Antibody mutations at the surface of Immunity protein 8

The binder, an antibody Fv, covers a strand and the following loop of Immunity protein 8 from Bacillales, along with a neighbouring stretch where a loop enters a helix. This surface mixes acidic and aromatic side chains.

The target sequence, possibly one domain of the protein: MLVIKALTNIHEDWGESFEDFCIYYQLDVGLEGVEGASDMFSFEVISPARLNNVIEDIEIGRGYLIMKDYDQNKVEQTVKRLVEMSREEDLDDALKNLSKYFRWDMDN

The starting Fv: VH: QVQLQESGPGLVKPSETLSLTCTVSGFSIDTAIIHWVRQAPGKGLEWLGVILNSKNIRYNTPFTSRLTISVDTSKNQFSLKLSSVTAADTAVYYCARQFDSSLGHWGQGTLVTVSS VL: EIVLTQSPDFQSVTPKEKVTITCRASQSVINYLHWYQQKPDQSPKLLIKHASELVSGIPSRFSGSGSGTDFTLTINSLEAEDAATYYCQQSFSRLSTFGQGTKLEIK

Predicted complex (target, then binder):
């Protein structure tokens, strides 16, 4: 069963207004009860104001959680829900489901 | 014009609570990000914390148990409270407004002396 | 905690000379490193933001360089008014920190 092993705030980038932010996260997931094996994903919690400035043309949006007001608890709850929704009997299928939302490190 | 002005008691007795206000003008307080920084006499700058908004406040690790930073938008004021002060808390206290991740505008500073 | 170590702590300098101050971070701050000048009895003044971006109104003799962990503030052709204490500051971490300062005096 796919579970969160770690969710880490790597870096916070705030503008001159608290409506302008981008928070960089790393998500480590793995099988419940299995130690020492995890898959790493990344995503950004980004404000609409910041998103408007970084998009030049078209953006697919994978790897963004868009929030008007940053709330760490809501980020954690949302990530937990998406991990739960991604679960499958086959781990590879679960990881592929999760990669629809977050950038998977193996795609480097 | 962007202006920040610190005000406070000047003298505080040991073990009491130091209370400061930062009154601001010339920018929208509703979205402003304000930092607090202090400087002991003859020493360097020490970052105390930042208020991003009422739900997102960051405190420097040594101060997490003693420091409270807040905002009152109706008064255009940011506030700092430091409890259980000692002589080591004697410093000039600054408020500063964040600009592009840096501290672009600073108040004049206010000296607080902790003495019996 | 990200520790910023400046070098030197103190330097006596002659007008019109080139002055270099370094700031080393204990871990990468990318370009979230800013430089401030503080004259006696004055508030700090932002000089350089994001390692190398000169702030509007600051004389062009000031420049900054570096990324990651090693940063440099340069004053080309020092002027007497540049006698001050200089600080680096990182804003990469949730908890910001300052370097210990570098005091410049005119010979």
């Amino acid at each position: 069963m796919l579970v969160i092993k770690a969710l880490t705030n790597i870096h916070e980038d705030w503008g001159e207004s608290f409506e302008d932010f981008c928070i960089y996260y790393q998500l480590d997931v793995g099988l419940e009860g299995v130690e020492g094996a995890s898959d790493m994903f990344s995503f950004e919690v980004i404000s609409p104001a910041r998103l408007n400035n970084v998009i030049e043309d078209i953006e697919i949006g994978r790897g963004y959680l868009i929030m008007k007001d940053y709330d760490q608890n809501k980020v954690e709850q949302t990530v937990k829900r998406l991990v739960e929704m991604s679960r499958e009997e086959d781990l590879d299928d679960a990881l592929k489901n999760l990669s629809k939302y977050f950038r998977w490190d193996m795609d480097n | 014009q962007v202006q920040l002005q610190e005000s406070g008691p000047g003298l505080v007795k040991p073990s009491e609570t130091l209370s400061l206000t930062c009154t601001v003008s010339g920018f929208s307080i509703d979205t402003a990000i304000i930092h607090w920084v202090r400087q002991a006499p003859g020493k360097g700058l020490e970052w105390l914390g930042v208020i991003l908004n009422s739900k997102n406040i960051r405190y420097n690790t040594p101060f997490t148990s003693r420091l409270t930073i807040s905002v009152d938008t109706s008064k255009n004021q940011f506030s700092l409270k430091l409890s259980s002060v000692t002589a080591a808390d004697t410093a000039v206290y600054y408020c500063a407004r964040q600009f592009d991740s840096s501290l672009g505008h600073w108040g004049q500073g206010t000296l607080v002396t902790v003495s019996s | 905690e990200i520790v910023l170590t400046q070098s030197p702590d103190f330097q006596s300098v002659t007008p019109k000379e080139k002055v270099t101050i370094t700031c080393r971070a204990s871990q990468s701050v990318i370009n979230y490193l800013h430089w401030y000048q503080q004259k006696p009895d004055q508030s700090p003044k932002l000089l350089i933001k994001h390692a190398s971006e000169l702030v509007s109104g600051i004389p062009s003799r000031f420049s900054g360089s570096g990324s990651g962990t090693d940063f440099t503030l340069t004053i080309n052709s020092l002027e007497a008014e540049d006698a001050a204490t200089y600080y680096c500051q990182q804003s990469f971490s949730r908890l910001s920190t300052f370097g210990q300062g570098t005091k410049l005096e005119i010979k």

Every structure here is predicted, and every binding outcome is computed from those models rather than measured. Numbering runs sequentially along each chain and follows no antibody scheme. Binder residues are marked heavy or light, and all others belong to the target. Each round mutates the parent sequence, meaning the best design so far.

Round 1 makes heavy S101M in CDR-H3, where the serine only grazes D13 and W14. Computed binding goes up, and the mutation enters the parent sequence. Methionine rests against both residues, so its longer, nonpolar side chain probably fills space that serine leaves open.

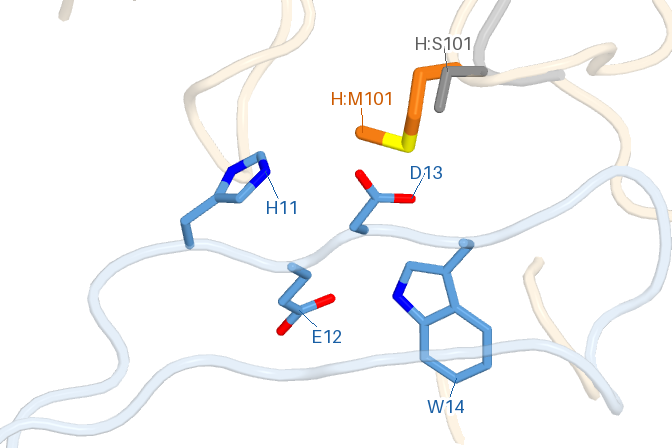
Heavy S101M beside target H11, E12, D13 and W14, with the old side chain gray, the new one orange and target residues blue. Each close-up shows one of several predicted models, with close polar atoms joined by dashes; the description keeps to bonds found in a majority of the models.

Round 2 tries heavy N53S in CDR-H2, replacing an asparagine that lies against F18. The variant ranks far lower, and the model cannot place it reliably on the target. Serine may be too short to cover the phenyl ring, though no dependable structure confirms this.

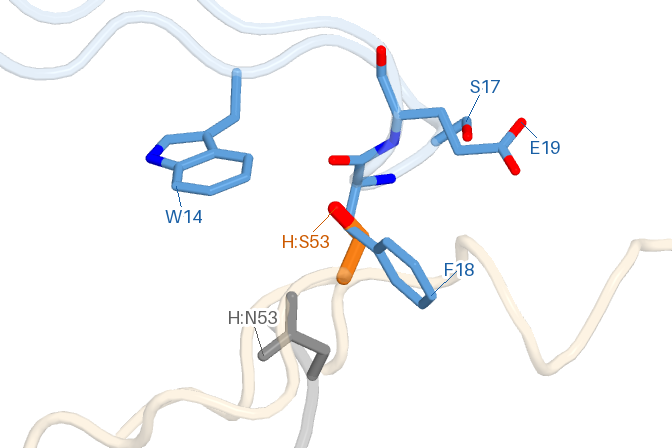
Heavy N53S laid onto the parent's pose, near target W14, S17, F18 and E19.

Round 3 brings heavy R58K to CDR-H2, whose arginine forms a salt bridge with E12. Predicted affinity is lower. Lysine still makes the bridge, so charge alone does not explain the difference. Arginine's longer reach and broad guanidinium group may meet the carboxylate with better geometry.

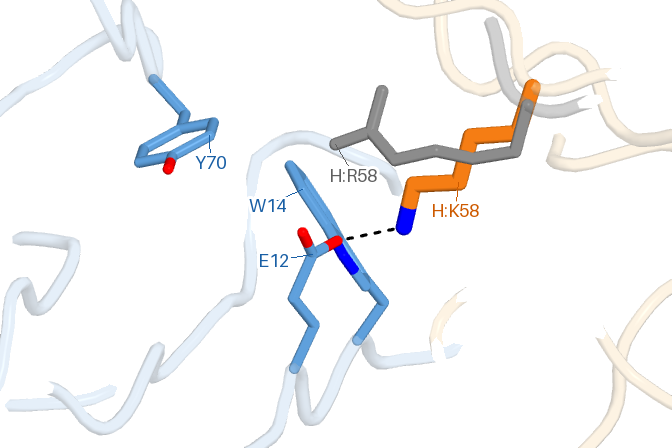
Heavy R58K with target E12, W14 and Y70.

Round 4 tests heavy F99Y in CDR-H3, where phenylalanine just brushes E16. The mutation is predicted to be neutral and is not kept. Tyrosine's contact is equally faint, which suggests that the added hydroxyl finds no useful partner.

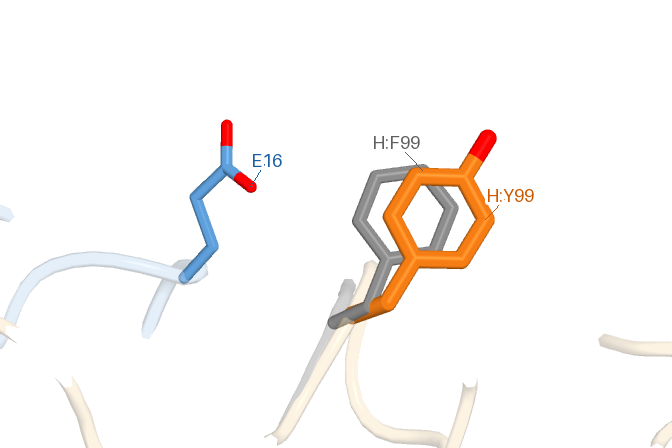
Heavy F99Y beside target E16.

Round 5 moves to CDR-L3 with light F92N. The phenylalanine sits against H11, and its backbone hydrogen-bonds to the same residue. Computed binding drops sharply, and no trustworthy pose emerges. Asparagine could in principle make the same backbone bond, so the missing aromatic surface is the likelier cause.

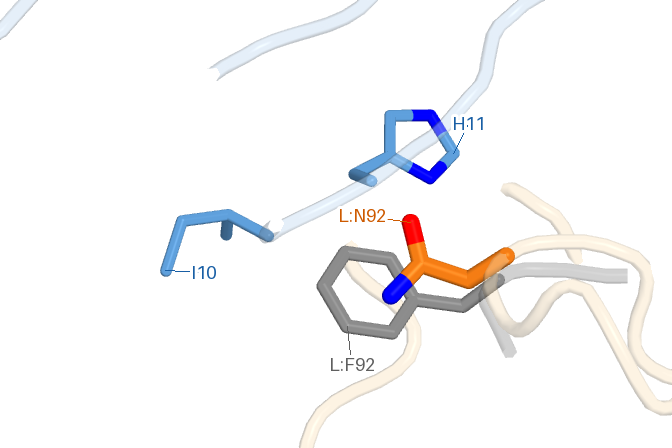
Light F92N superimposed on the parent's pose, with target I10 and H11.

Round 6 makes heavy R58M, at the arginine paired with E12. The change is predicted to be strongly deleterious, and the binder's placement becomes uncertain. Methionine is long but uncharged. Set beside the smaller loss with lysine, this suggests that positive charge matters most here and that arginine presents it best.

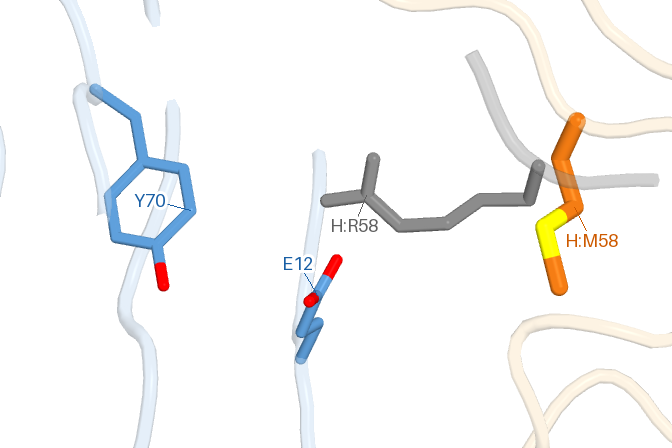
Heavy R58M with target E12 and Y70.

Round 7 introduces heavy Q98H in CDR-H3, where glutamine hydrogen-bonds to the backbone of W14 and G15. The variant ranks far higher and becomes the parent sequence. Histidine keeps the bond to W14 and also presses against that residue, while the G15 bond and the packing of light Y32 against D13 disappear. The gain plausibly comes from a ring that offers both a polar nitrogen and a flat packing face.

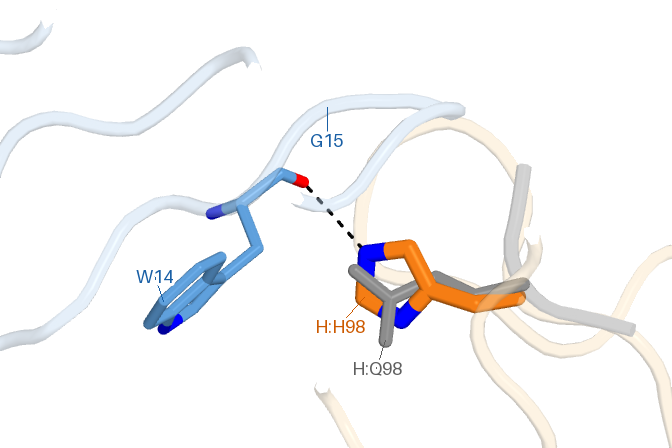
Heavy Q98H beside target W14 and G15.

Round 8 tries heavy N56R in CDR-H2, replacing an asparagine that hydrogen-bonds to the backbone of Y70. Predicted affinity is much lower. Arginine lies along W14 and Y70 without that bond, the pose shifts, and heavy T31 loses its packing against S17. The larger side chain seems to displace the binder while giving up a well-placed polar contact.

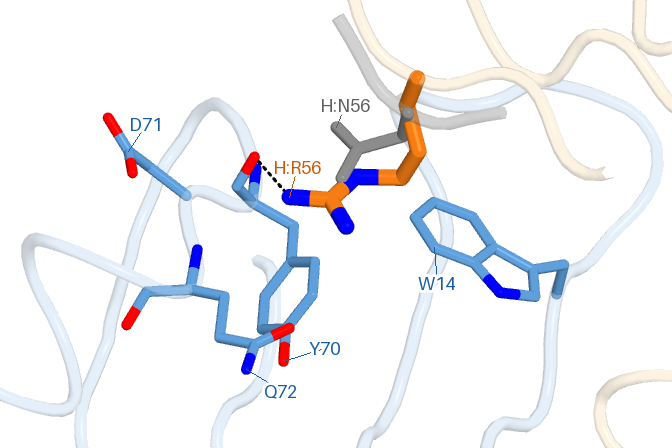
Heavy N56R among target W14, Y70, D71 and Q72.

Round 9 repeats heavy F99Y, now next to heavy H98, with the phenylalanine still only skimming E16. Computed binding is essentially unchanged, and the parent sequence stands. Tyrosine settles against E16 and light Y32 regains its packing with D13, but these contacts apparently add little.

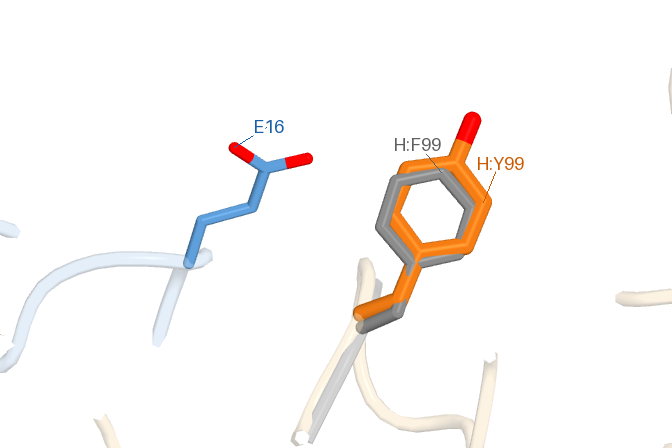
Heavy F99Y and target E16.

Round 10 makes heavy H98T, at the histidine that both touches W14 and bonds to its backbone. Computed binding goes down steeply. Threonine loses both interactions and leans on E16 instead, while light Y32 again packs against D13. Together with the glutamine result, this points to close engagement of W14 as the value of the position.

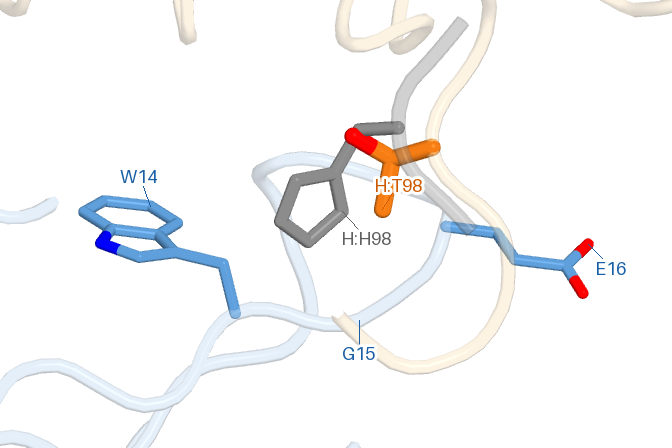
Heavy H98T with target W14, G15 and E16.

Round 11 tests light R94H in CDR-L3. In the current parent's model, the arginine rests against E12 without the salt bridge seen at the start. The variant ranks about level and is not carried forward. Histidine makes no consistent target contact, implying that the arginine's packing contributes little.

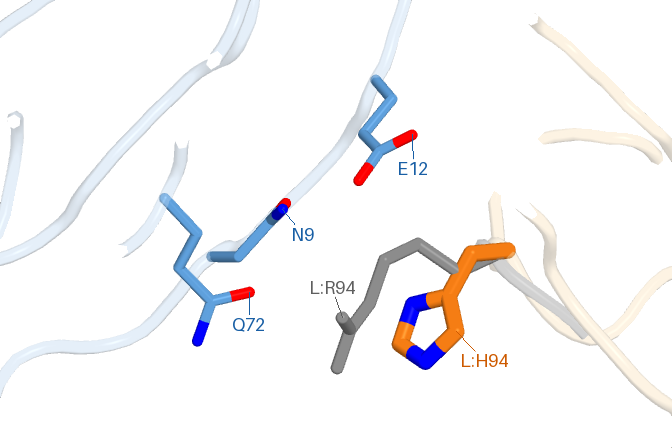
Light R94H near target N9, E12 and Q72.

Round 12 places heavy D30N in CDR-H1, where aspartate scarcely reaches F18. Predicted affinity holds steady, so the parent sequence stays. Asparagine is just as peripheral, and light Y32 recovers its packing with D13 to no evident benefit. The negative charge at this edge appears unimportant.

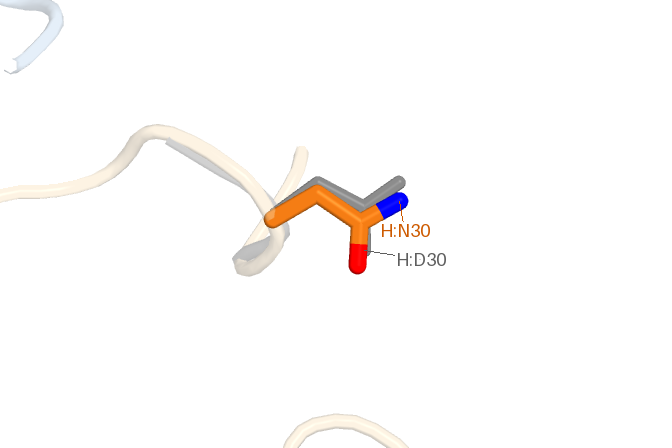
Heavy D30N, with no target residue close enough to be drawn.

Round 13 makes heavy L52A in CDR-H2, where leucine lies against W14. The mutation is predicted to be beneficial and joins the parent sequence. Alanine touches both W14 and F18. Elsewhere, heavy K55 gains a salt bridge with D71, heavy N56 gains packing with W14, and light Y32 packs against D13 again. Removing bulk probably lets the loop seat closer, bringing its other residues within reach.

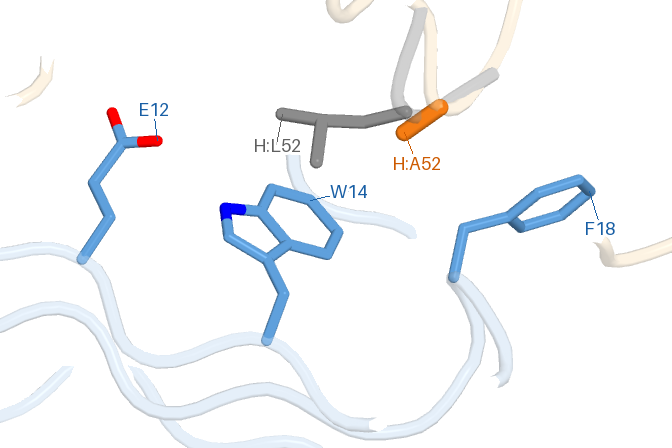
Heavy L52A with target E12, W14 and F18.

Round 14 tries heavy N56I, at an asparagine that now touches W14 as well as bonding to the Y70 backbone. The variant ranks lower. Isoleucine contacts W14 and Y70, but its side chain cannot hydrogen-bond. Heavy A52 also loses W14, and heavy K55 loses its bridge to D71. As with arginine, packing seems a poor substitute for the backbone bond.

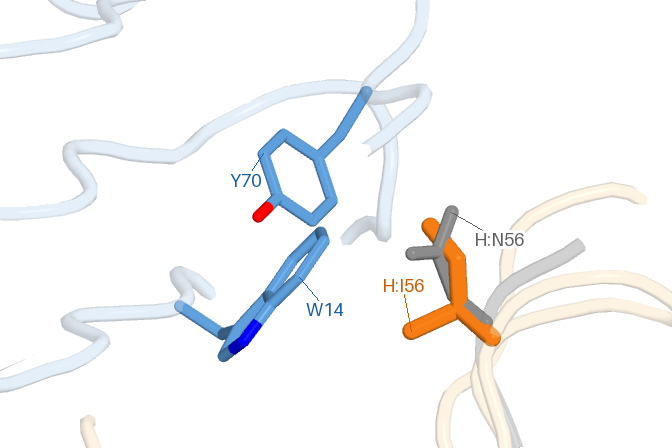
Heavy N56I beside target W14 and Y70.

Round 15 returns to heavy F99Y, in a parent whose phenylalanine now sits against E16. Once more the mutation is predicted to be neutral, and it is left out. Tyrosine holds no persistent contact this time. Across these backgrounds, contact between this ring and E16 seems to have little bearing on the outcome.

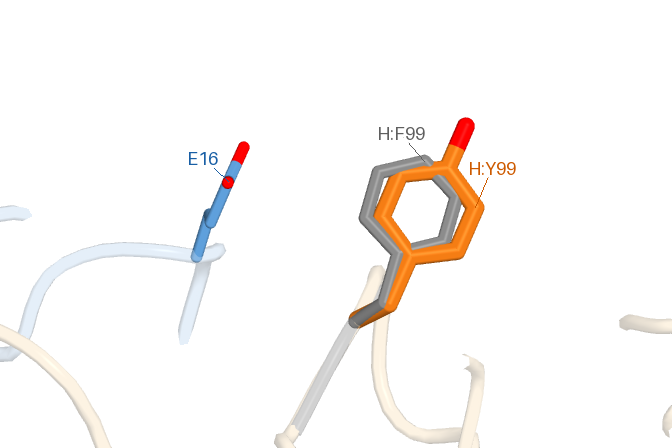
Heavy F99Y shown with target E16.

Round 16 tests light R94S, where arginine now lies against N9 and E12 and forms a salt bridge with the latter. Computed binding hardly moves, and the parent sequence is retained. Serine only grazes E12. The lost contacts do not explain the level result, although heavy R58 may already supply the charge pairing that matters.

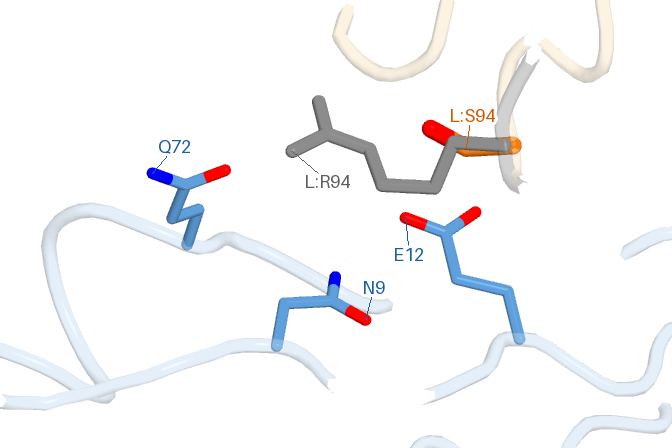
Light R94S near target N9, E12 and Q72.

Round 17 makes light Y32N in CDR-L1, where tyrosine packs against and hydrogen-bonds to both H11 and D13. Predicted affinity is far lower, and the model finds no convincing arrangement of the complex. Asparagine is polar too, but it probably lacks the reach and ring surface to span these residues.

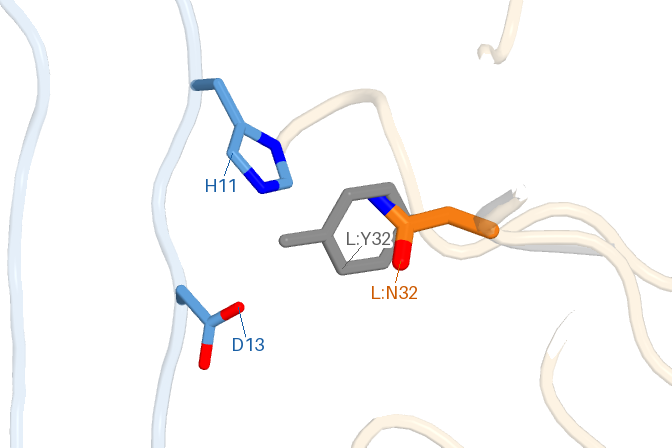
Light Y32N laid onto the parent's pose, beside target H11 and D13.

The best design overall carries heavy L52A/Q98H/S101M with an unchanged light chain. It ranks far higher than the start, and its interface is predicted with confidence.

Its sequence: VH: QVQLQESGPGLVKPSETLSLTCTVSGFSIDTAIIHWVRQAPGKGLEWLGVIANSKNIRYNTPFTSRLTISVDTSKNQFSLKLSSVTAADTAVYYCARHFDMSLGHWGQGTLVTVSS VL: EIVLTQSPDFQSVTPKEKVTITCRASQSVINYLHWYQQKPDQSPKLLIKHASELVSGIPSRFSGSGSGTDFTLTINSLEAEDAATYYCQQSFSRLSTFGQGTKLEIK

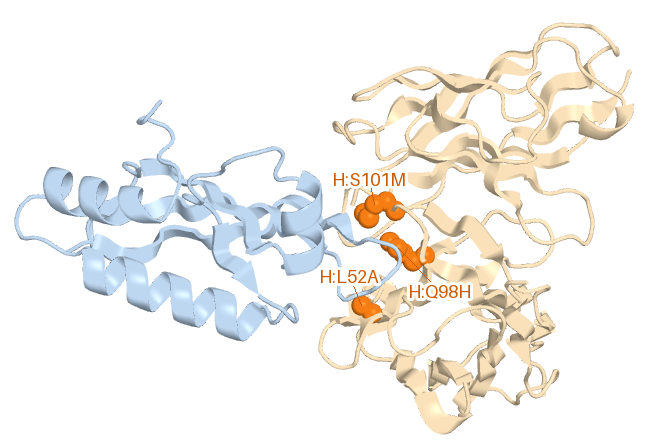
The whole final complex, with the target pale blue, the binder pale orange and the side chains of heavy L52A/Q98H/S101M as orange spheres.

The predictions favor a binder that fits closely around target W14. That means histidine at heavy 98 for packing and a backbone hydrogen bond, a long nonpolar side chain such as methionine at heavy 101, and a small one such as alanine at heavy 52. Along the strand, they favor aromatic rings at light 32 and light 92 against H11, with the tyrosine also reaching D13, and arginine at heavy 58 opposite E12. Asparagine is preferred at heavy 53, against F18, and at heavy 56, for the Y70 backbone.

Heavy T31 and heavy I33 against S17 and F18, heavy R97 paired with E16, and heavy K55 paired with D71 complete the modelled interface, though none is tested by mutation and heavy K55 also lies near the like charge of K74. Heavy 30, heavy 99 and light 94 tolerate the substitutions tried. The predictions argue against removing the light-chain rings, replacing the arginine at heavy 58, putting short side chains at heavy 53 or heavy 98, or trading the hydrogen bond at heavy 56 for bulk.